# Side-chain substitutions in a minibinder against an ApaG domain-containing protein

The target was an ApaG domain-containing protein from Halobacteriovorax.

Target sequence: MLELRKVHTLSVKVEPIYIPELSQPAKKDYVFNYTITISNGVESDIQILGKTLFFRDGKRKEVCIEYDEVNEEQAWVPAGDSYDYSEFHTMRTSTGNLRGSLLVRVIETNEELEVEVPLTFFRIFSNKEIISLQKVAR

Starting minibinder sequence: MKKELYEFIFGISPDDVEIPDNPDEYRKLLKKELKKLLSESGGYEYSDEETEDILDELIEMYKDIEAAQ

Predicted starting complex, target first:
């Protein structure tokens, strides 16, 4: 009984990709797209209320972006489902990282939770892109 | 410098690559291979200075990843 219900977690992953066609390295503009996925492992529907993201570039310059999702889009995640969204971010360096948190409401209990956005590293030519470039080249 | 740095930068195992014991020679190898990768990305021709900066940033990123485990 307890084993069947003991694992109900909110988990977050971030998947970055470098966008060379939008980037201008000569101007120190390196454009990335990142997808944040939250997976709802709790036994209630949840609602994403907002996010706080810290982007740090390769020169240790950090910016904080806060977003209130209530005003812009409904982010409702049924129990057992996942939700993702993608955004662009431009860095002044070829590498950087992202961390932060999501603010989530558990609908059944009306409890508000701060869910960690895990430290994720960005770089030019992610492993997926490098593999694709090498297939085209030969 | 570690053998794993090569795989981090280029996404492939260096099994067929002679990894120099001398760090300066290893950096030269990394830069040479990075120039090749960047030239294959199309469109933009990276300067020697830009290539050096990108290599430094990748090496620092690798160190940050190791520190974070």
């Amino acid at each position: 009984m307890l084993e069947l219900r003991k694992v109900h977690t909110l988990s977050v992953k971030v998947e970055p990709i470098y966008i060379p066609e939008l980037s201008q390295p000569a101007k120190k503009d390196y454009v990335f797209n990142y997808t944040i996925t939250i997976s709802n492992g709790v036994e209630s529907d949840i609602q994403i209320l907002g996010k706080t993201l810290f982007f740090r570039d390769g020169k240790r310059k950090e910016v904080c972006i806060e977003y209130d999702e209530v005003n812009e889009e409904q982010a409702w995640v049924p129990a057992g489902d996942s939700y993702d969204y993608s955004e662009f971010h431009t860095m002044r360096t070829s590498t950087g990282n992202l961390r932060g948190s999501l603010l989530v409401r558990v609908i059944e209990t009306n409890e508000e939770l701060e869910v960690e956005v895990p430290l994720t590293f960005f770089r030019i030519f992610s492993n997926k892109e490098i593999i694709s470039l090498q297939k085209v080249a030969r | 410098m570690k053998k794993e740095l090569y795989e981090f930068i280029f996404g492939i195992s260096p099994d067929d690559v002679e990894i120099p014991d001398n760090p300066d020679e290893y950096r030269k190898l990394l830069k040479k291979e990075l120039k090749k990768l960047l030239s294959e990305s199309g469109g933009y021709e990276y300067s020697d200075e830009e290539t050096e900066d990108i290599l430094d940033e990748l090496i620092e990123m690798y160190k940050d990843i190791e520190a974070a485990q």

All structures and binding effects described here were predicted by computation rather than measured.

## Glutamine in place of Ile65

The mutant with glutamine in place of Ile65, in the binder's third helix, scored far below the starting design. Isoleucine had rested against the target's Phe121, whereas the mutant could not be positioned reliably. A flexible, polar side chain probably suited this aromatic ring less well than a branched, nonpolar one.

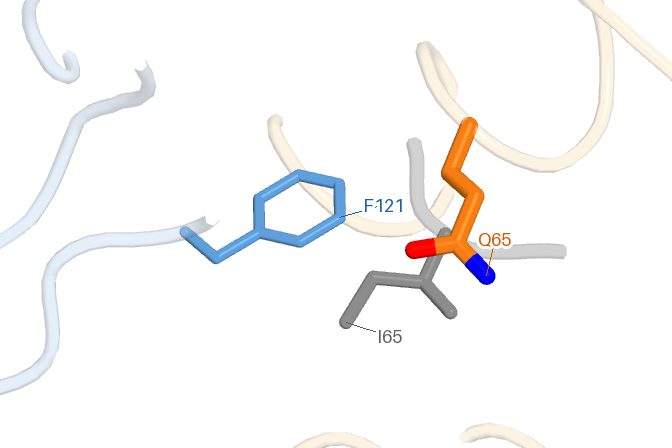
Glutamine in place of Ile65 beside target Phe121, with the old side chain gray, the new one orange and target residues blue. Each close-up shows one of several predicted models, with close polar atoms joined by dashes; the text counts only contacts that most of the models share.

## Tyrosine in place of Phe8

Tyrosine in place of Phe8, in the first helix, was predicted to diminish binding greatly. Phe8 had hydrogen-bonded through its backbone to the target's Arg123, and no dependable binding mode emerged after the substitution. Tyrosine adds only a hydroxyl and retains that backbone, so the contact does not explain the loss.

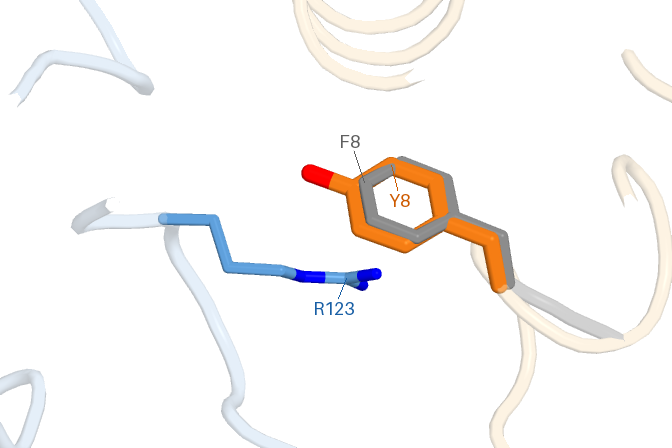
Tyrosine in place of Phe8, overlaid on the earlier pose, with target Arg123.

## Isoleucine in place of Leu37

With isoleucine in place of Leu37, in the second helix, the modelled interaction became much weaker. Leucine had touched Ile130 and Leu133 on a target helix; the mutant's placement was uncertain. Isoleucine is similarly hydrophobic but branches nearer the backbone, which may have spoiled the fit.

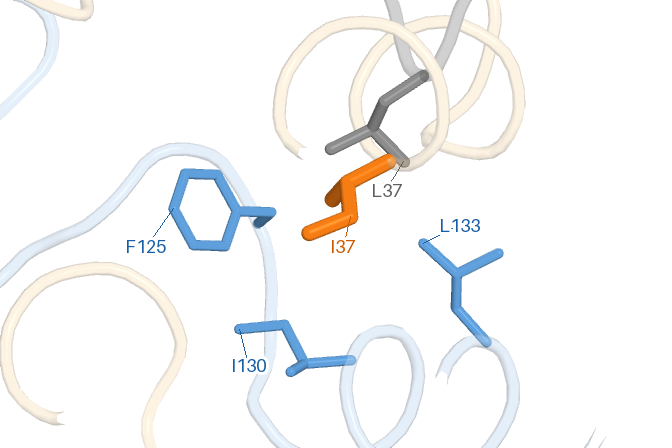
Isoleucine in place of Leu37, with target Phe125, Ile130 and Leu133.

## Arginine in place of Glu57

A mutant carrying arginine in place of Glu57, in the third helix, was predicted to bind far worse than the current lead, still the starting design. Glutamate had lain against the target's Thr93 and hydrogen-bonded to both the backbone and side chain of its Ser94. Arginine gave no convincing complex, plausibly because it cannot accept hydrogen bonds as a carboxylate does.

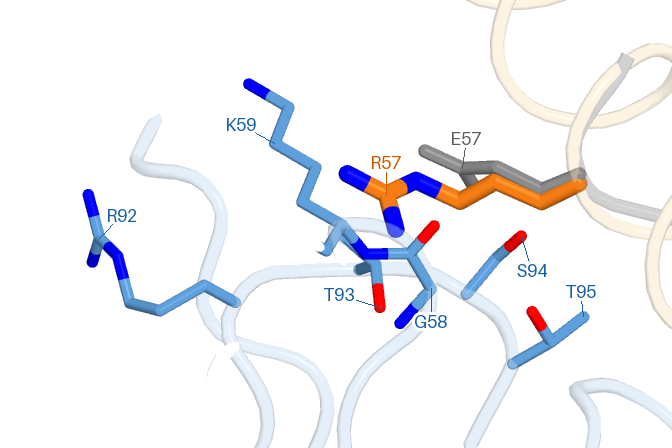
Arginine in place of Glu57, overlaid on the earlier pose, near target Arg92, Thr93, Ser94 and Thr95.

## Leucine in place of Glu57

Leucine in place of Glu57 scored far below the current lead. The mutant had no well-defined position on the target. Leucine avoided arginine's positive charge but offered no polar group to the target's Ser94, suggesting that the missing hydrogen bonds mattered more than charge reversal alone.

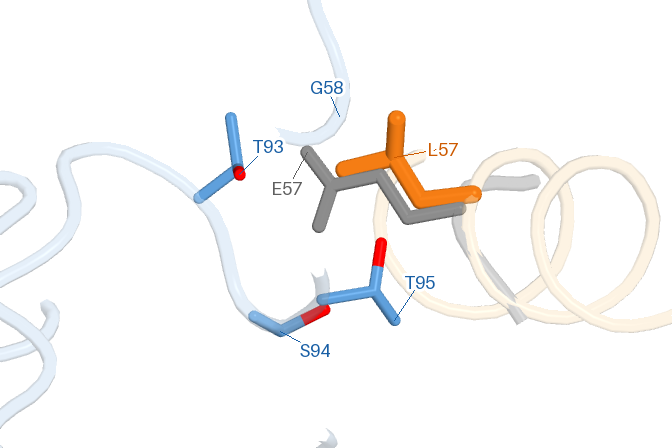
Leucine in place of Glu57, overlaid on the earlier pose, near target Thr93, Ser94 and Thr95.

## Threonine in place of Ile54

Threonine in place of Ile54, in the third helix, made the modelled interaction much weaker. Isoleucine had nestled against the target's Ser94 and Ile124, while the mutant's docking was unresolved. Threonine keeps the branch but is smaller and more polar, so it probably covered Ile124 poorly.

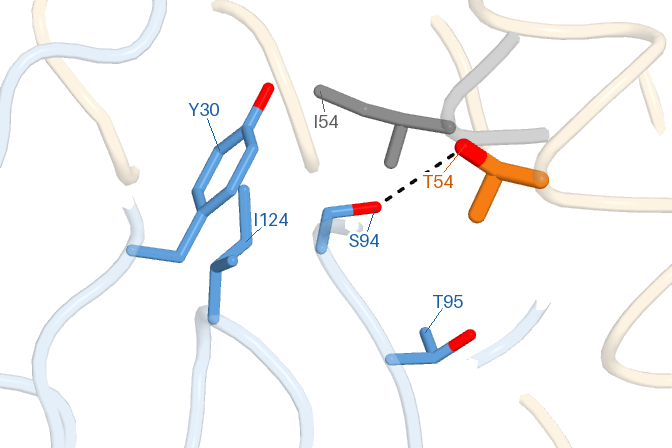
Threonine in place of Ile54, with target Tyr30, Ser94, Thr95 and Ile124.

## Valine in place of Leu58

With valine in place of Leu58, one helical turn further along, the binder was predicted to bind much worse. Leucine had reached the target's Thr95 and Arg123; with valine, no reliable arrangement was found. Its shorter reach and lower helix propensity could both have contributed.

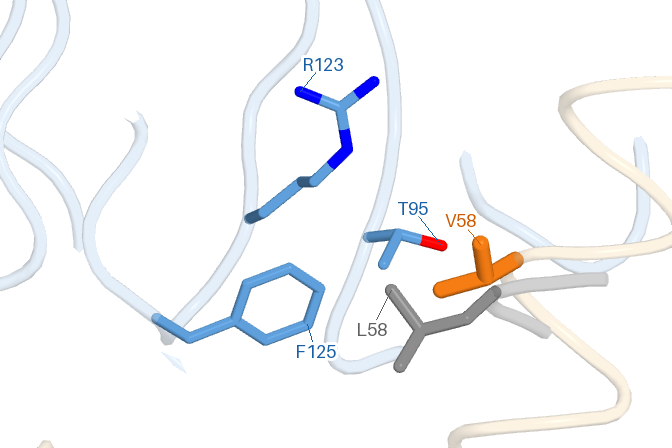
Valine in place of Leu58, with target Thr95, Arg123 and Phe125.

## Alanine in place of Glu60

Alanine in place of Glu60, in the third helix, was predicted to diminish binding sharply. The binder's glutamate had only grazed the target's Arg60, yet the mutant could not be placed with confidence. So slight a contact hardly explains the result, although attraction between the opposite charges may have helped.

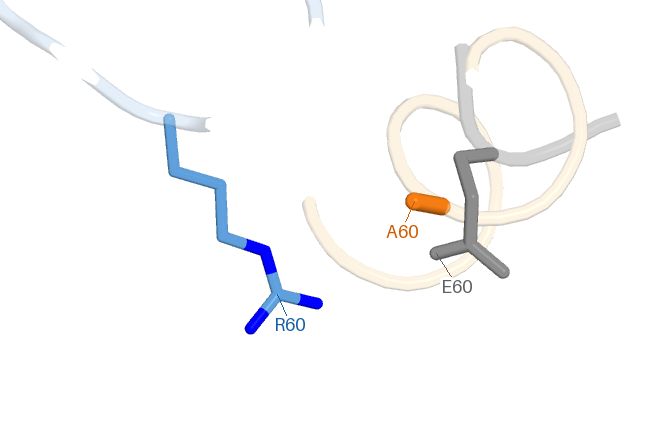
Alanine in place of the binder's Glu60, with target Arg60.

## Isoleucine in place of Glu57

The mutant with isoleucine in place of Glu57 scored far below the current lead. Its orientation on the target was uncertain. Like arginine and leucine, isoleucine lacked the carboxylate that had engaged the target's Ser94, strengthening the inference that this loop needed a hydrogen-bond acceptor.

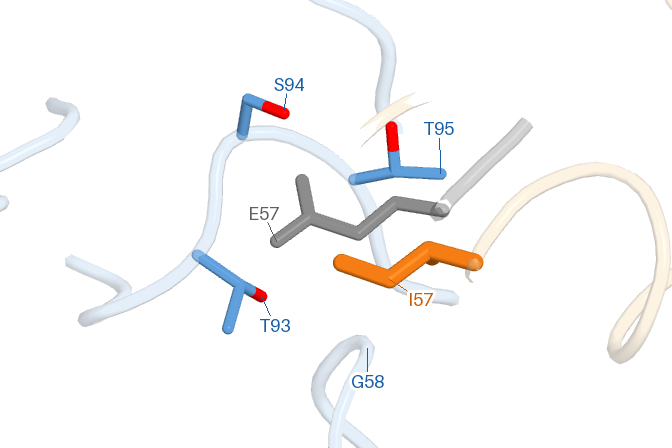
Isoleucine in place of Glu57, near target Thr93, Ser94 and Thr95.

## Isoleucine in place of Met61

The modelled interaction grew far weaker with isoleucine in place of Met61, in the third helix. Methionine had fitted against the target's Thr95, Phe121, Phe122 and Arg123, but the mutant yielded no trustworthy complex. These strand residues seemed to favor a long, flexible, nonpolar side chain, and isoleucine is shorter and stiffer.

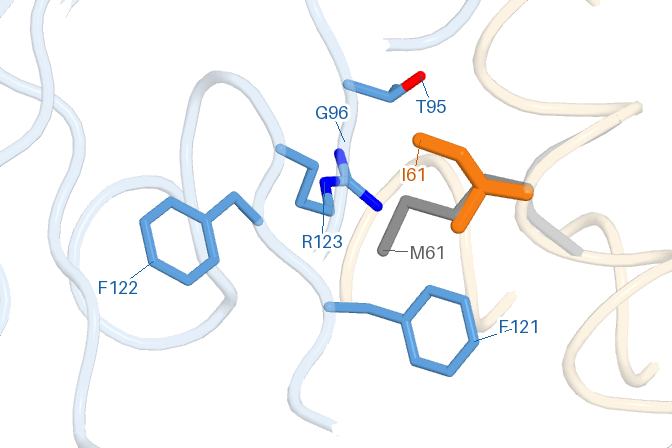
Isoleucine in place of Met61, overlaid on the earlier pose, near target Thr95, Phe121, Phe122 and Arg123.

## Methionine in place of Phe8

Methionine in place of Phe8 gave a mutant predicted to bind far worse. No clear binding mode remained, and again the original backbone bond to the target's Arg123 offered no explanation. Since neither tyrosine nor methionine served, phenylalanine's exact shape may have supported the binder's fold and held that backbone in position.

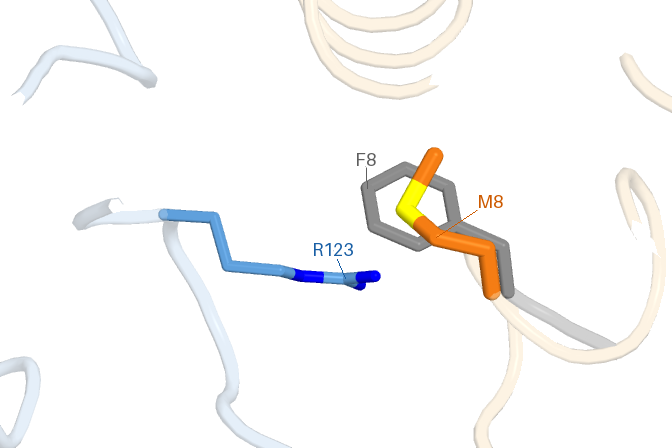
Methionine in place of Phe8, overlaid on the earlier pose, with target Arg123.

## Phenylalanine in place of Asp64

Phenylalanine in place of Asp64, in the third helix, scored far below the current lead. Aspartate had leaned on the target's Phe121, and although a second ring might in principle stack there, the mutant's placement was unreliable. The added bulk may have crowded the site, or the negative charge may have been needed.

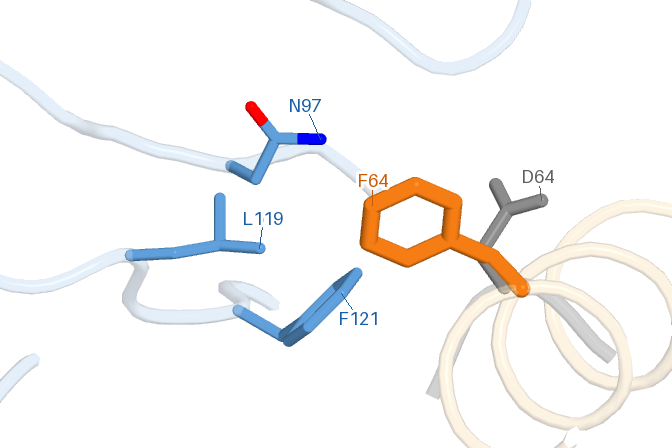
Phenylalanine in place of Asp64, overlaid on the earlier pose, near target Asn97, Leu119 and Phe121.

## Alanine in place of Ser41

Alanine in place of Ser41, in the second helix, was predicted to boost binding, and this mutant became the current lead. Both residues sat against the target's Phe125, so the position gained no new partner. A methyl group probably suited the ring better than a hydroxyl did, and alanine may also have steadied the helix.

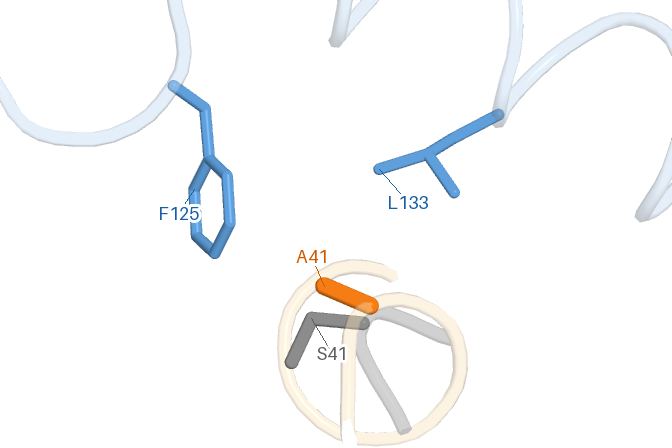
Alanine in place of Ser41, with target Phe125 and Leu133.

## Glutamine in place of Met61

Glutamine in place of Met61 scored far below the current lead, which now carried Ala41. Methionine's fit against the target's Thr95 and Phe121 to Arg123 gave way to an uncertain complex. Glutamine has similar length without the hydrophobicity, and isoleucine the reverse, so the site appeared to require both.

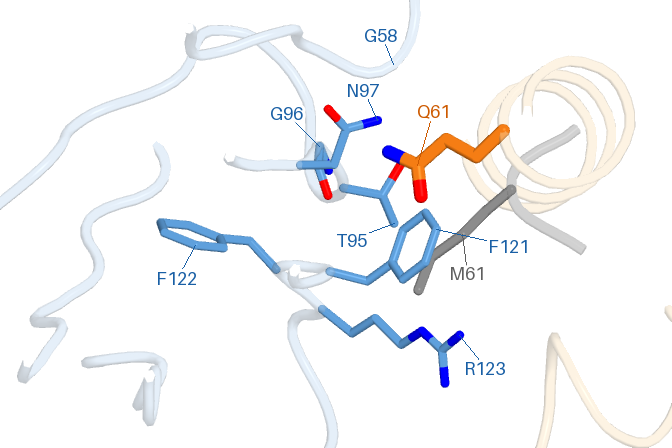
Glutamine in place of Met61, near target Thr95, Phe121, Phe122 and Arg123.

## Methionine in place of Ile65

With methionine in place of Ile65, the modelled interaction was much weaker than the current lead's. Isoleucine had met the target's Phe121, but the mutant could not be docked convincingly. Methionine is nonpolar yet shares glutamine's unbranched stem, which suggested that isoleucine's compact shape counted as well as its hydrophobicity.

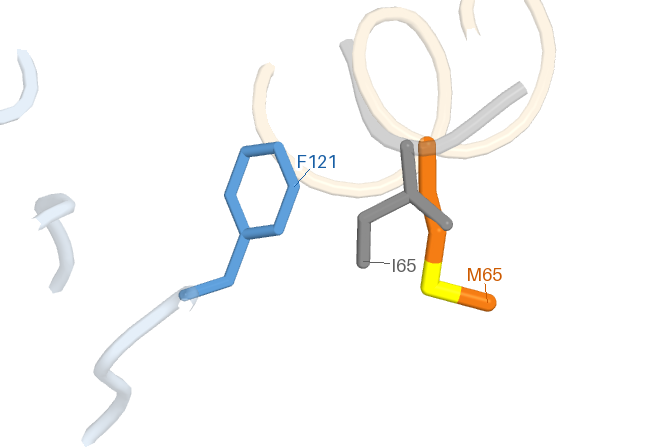
Methionine in place of Ile65, overlaid on the earlier pose, with target Phe121.

## Histidine in place of Gly42

The mutant with histidine in place of Gly42, in the second helix, was predicted to bind better and became the current lead, retaining Ala41. Glycine had made no consistent contact, whereas histidine lay against the target's Tyr18, Pro20 and Ile124, probably filling unused space with its ring.

Neighboring contacts shifted too. The binder's Leu37 gained the target's Phe125, and its Leu38 and Tyr46 both gained Ile124. Meanwhile, binder Glu40 lost touch with target Ala137, and binder Tyr44 with target Ala26.

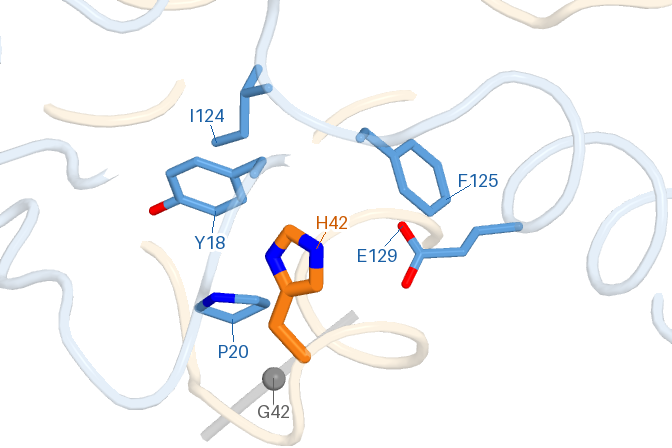
Histidine in place of Gly42, with target Tyr18, Pro20, Ile124, Phe125 and Glu129.

## The final design

The best design overall carried alanine in place of Ser41 and histidine in place of Gly42. It scored far above the starting design, and its interface was predicted with confidence.

Final sequence: MKKELYEFIFGISPDDVEIPDNPDEYRKLLKKELKKLLSEAHGYEYSDEETEDILDELIEMYKDIEAAQ

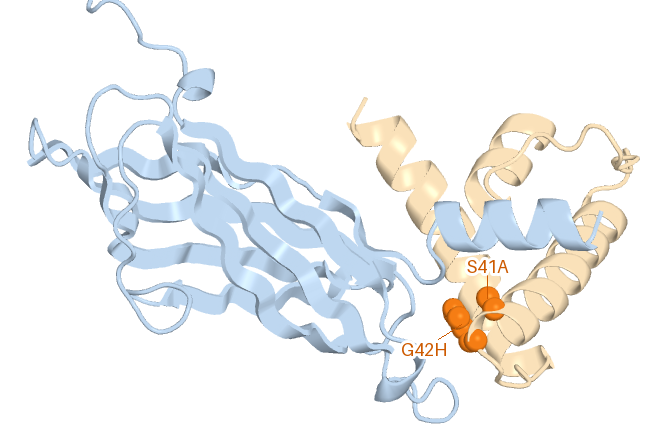
The whole final complex, with the target pale blue, the binder pale orange and side chains differing from the start as orange spheres.

## What the target wants from a binder

The predictions favored close, largely nonpolar packing along the target's Phe121 to Phe125. From the binder's third helix, this meant branched isoleucines at 54 and 65, leucine at 58 and a long, flexible methionine at 61. From the second helix, it meant leucine at 37 and a small alanine at 41 against the target's Phe125, with a histidine ring at 42 reaching its Tyr18, Pro20 and Ile124. The binder's Leu38, Tyr44 and Tyr46 added packing, though they were never varied.

The favored polar contacts came mainly from acidic residues. In the final model, the binder's Glu57 hydrogen-bonded to the target's Ser94, while Glu60 and Asp64 formed salt bridges with target Arg60. The untested Asp53 and Glu50 engaged target Lys28 and the backbone of target Ala26, respectively. The backbones of the binder's Phe8 and Ile9 held the target's Arg123, and phenylalanine was preferred at 8 for reasons the contacts left open.

The predictions argued against removing the carboxylates at binder positions 57, 60 and 64, introducing polar side chains at 54, 61 or 65, and assuming that hydrophobic residues were interchangeable at 8, 37, 58, 61 or 65. They favored keeping these closely fitted residues while removing a hydroxyl beside the target's Phe125 and adding a ring where glycine had left room.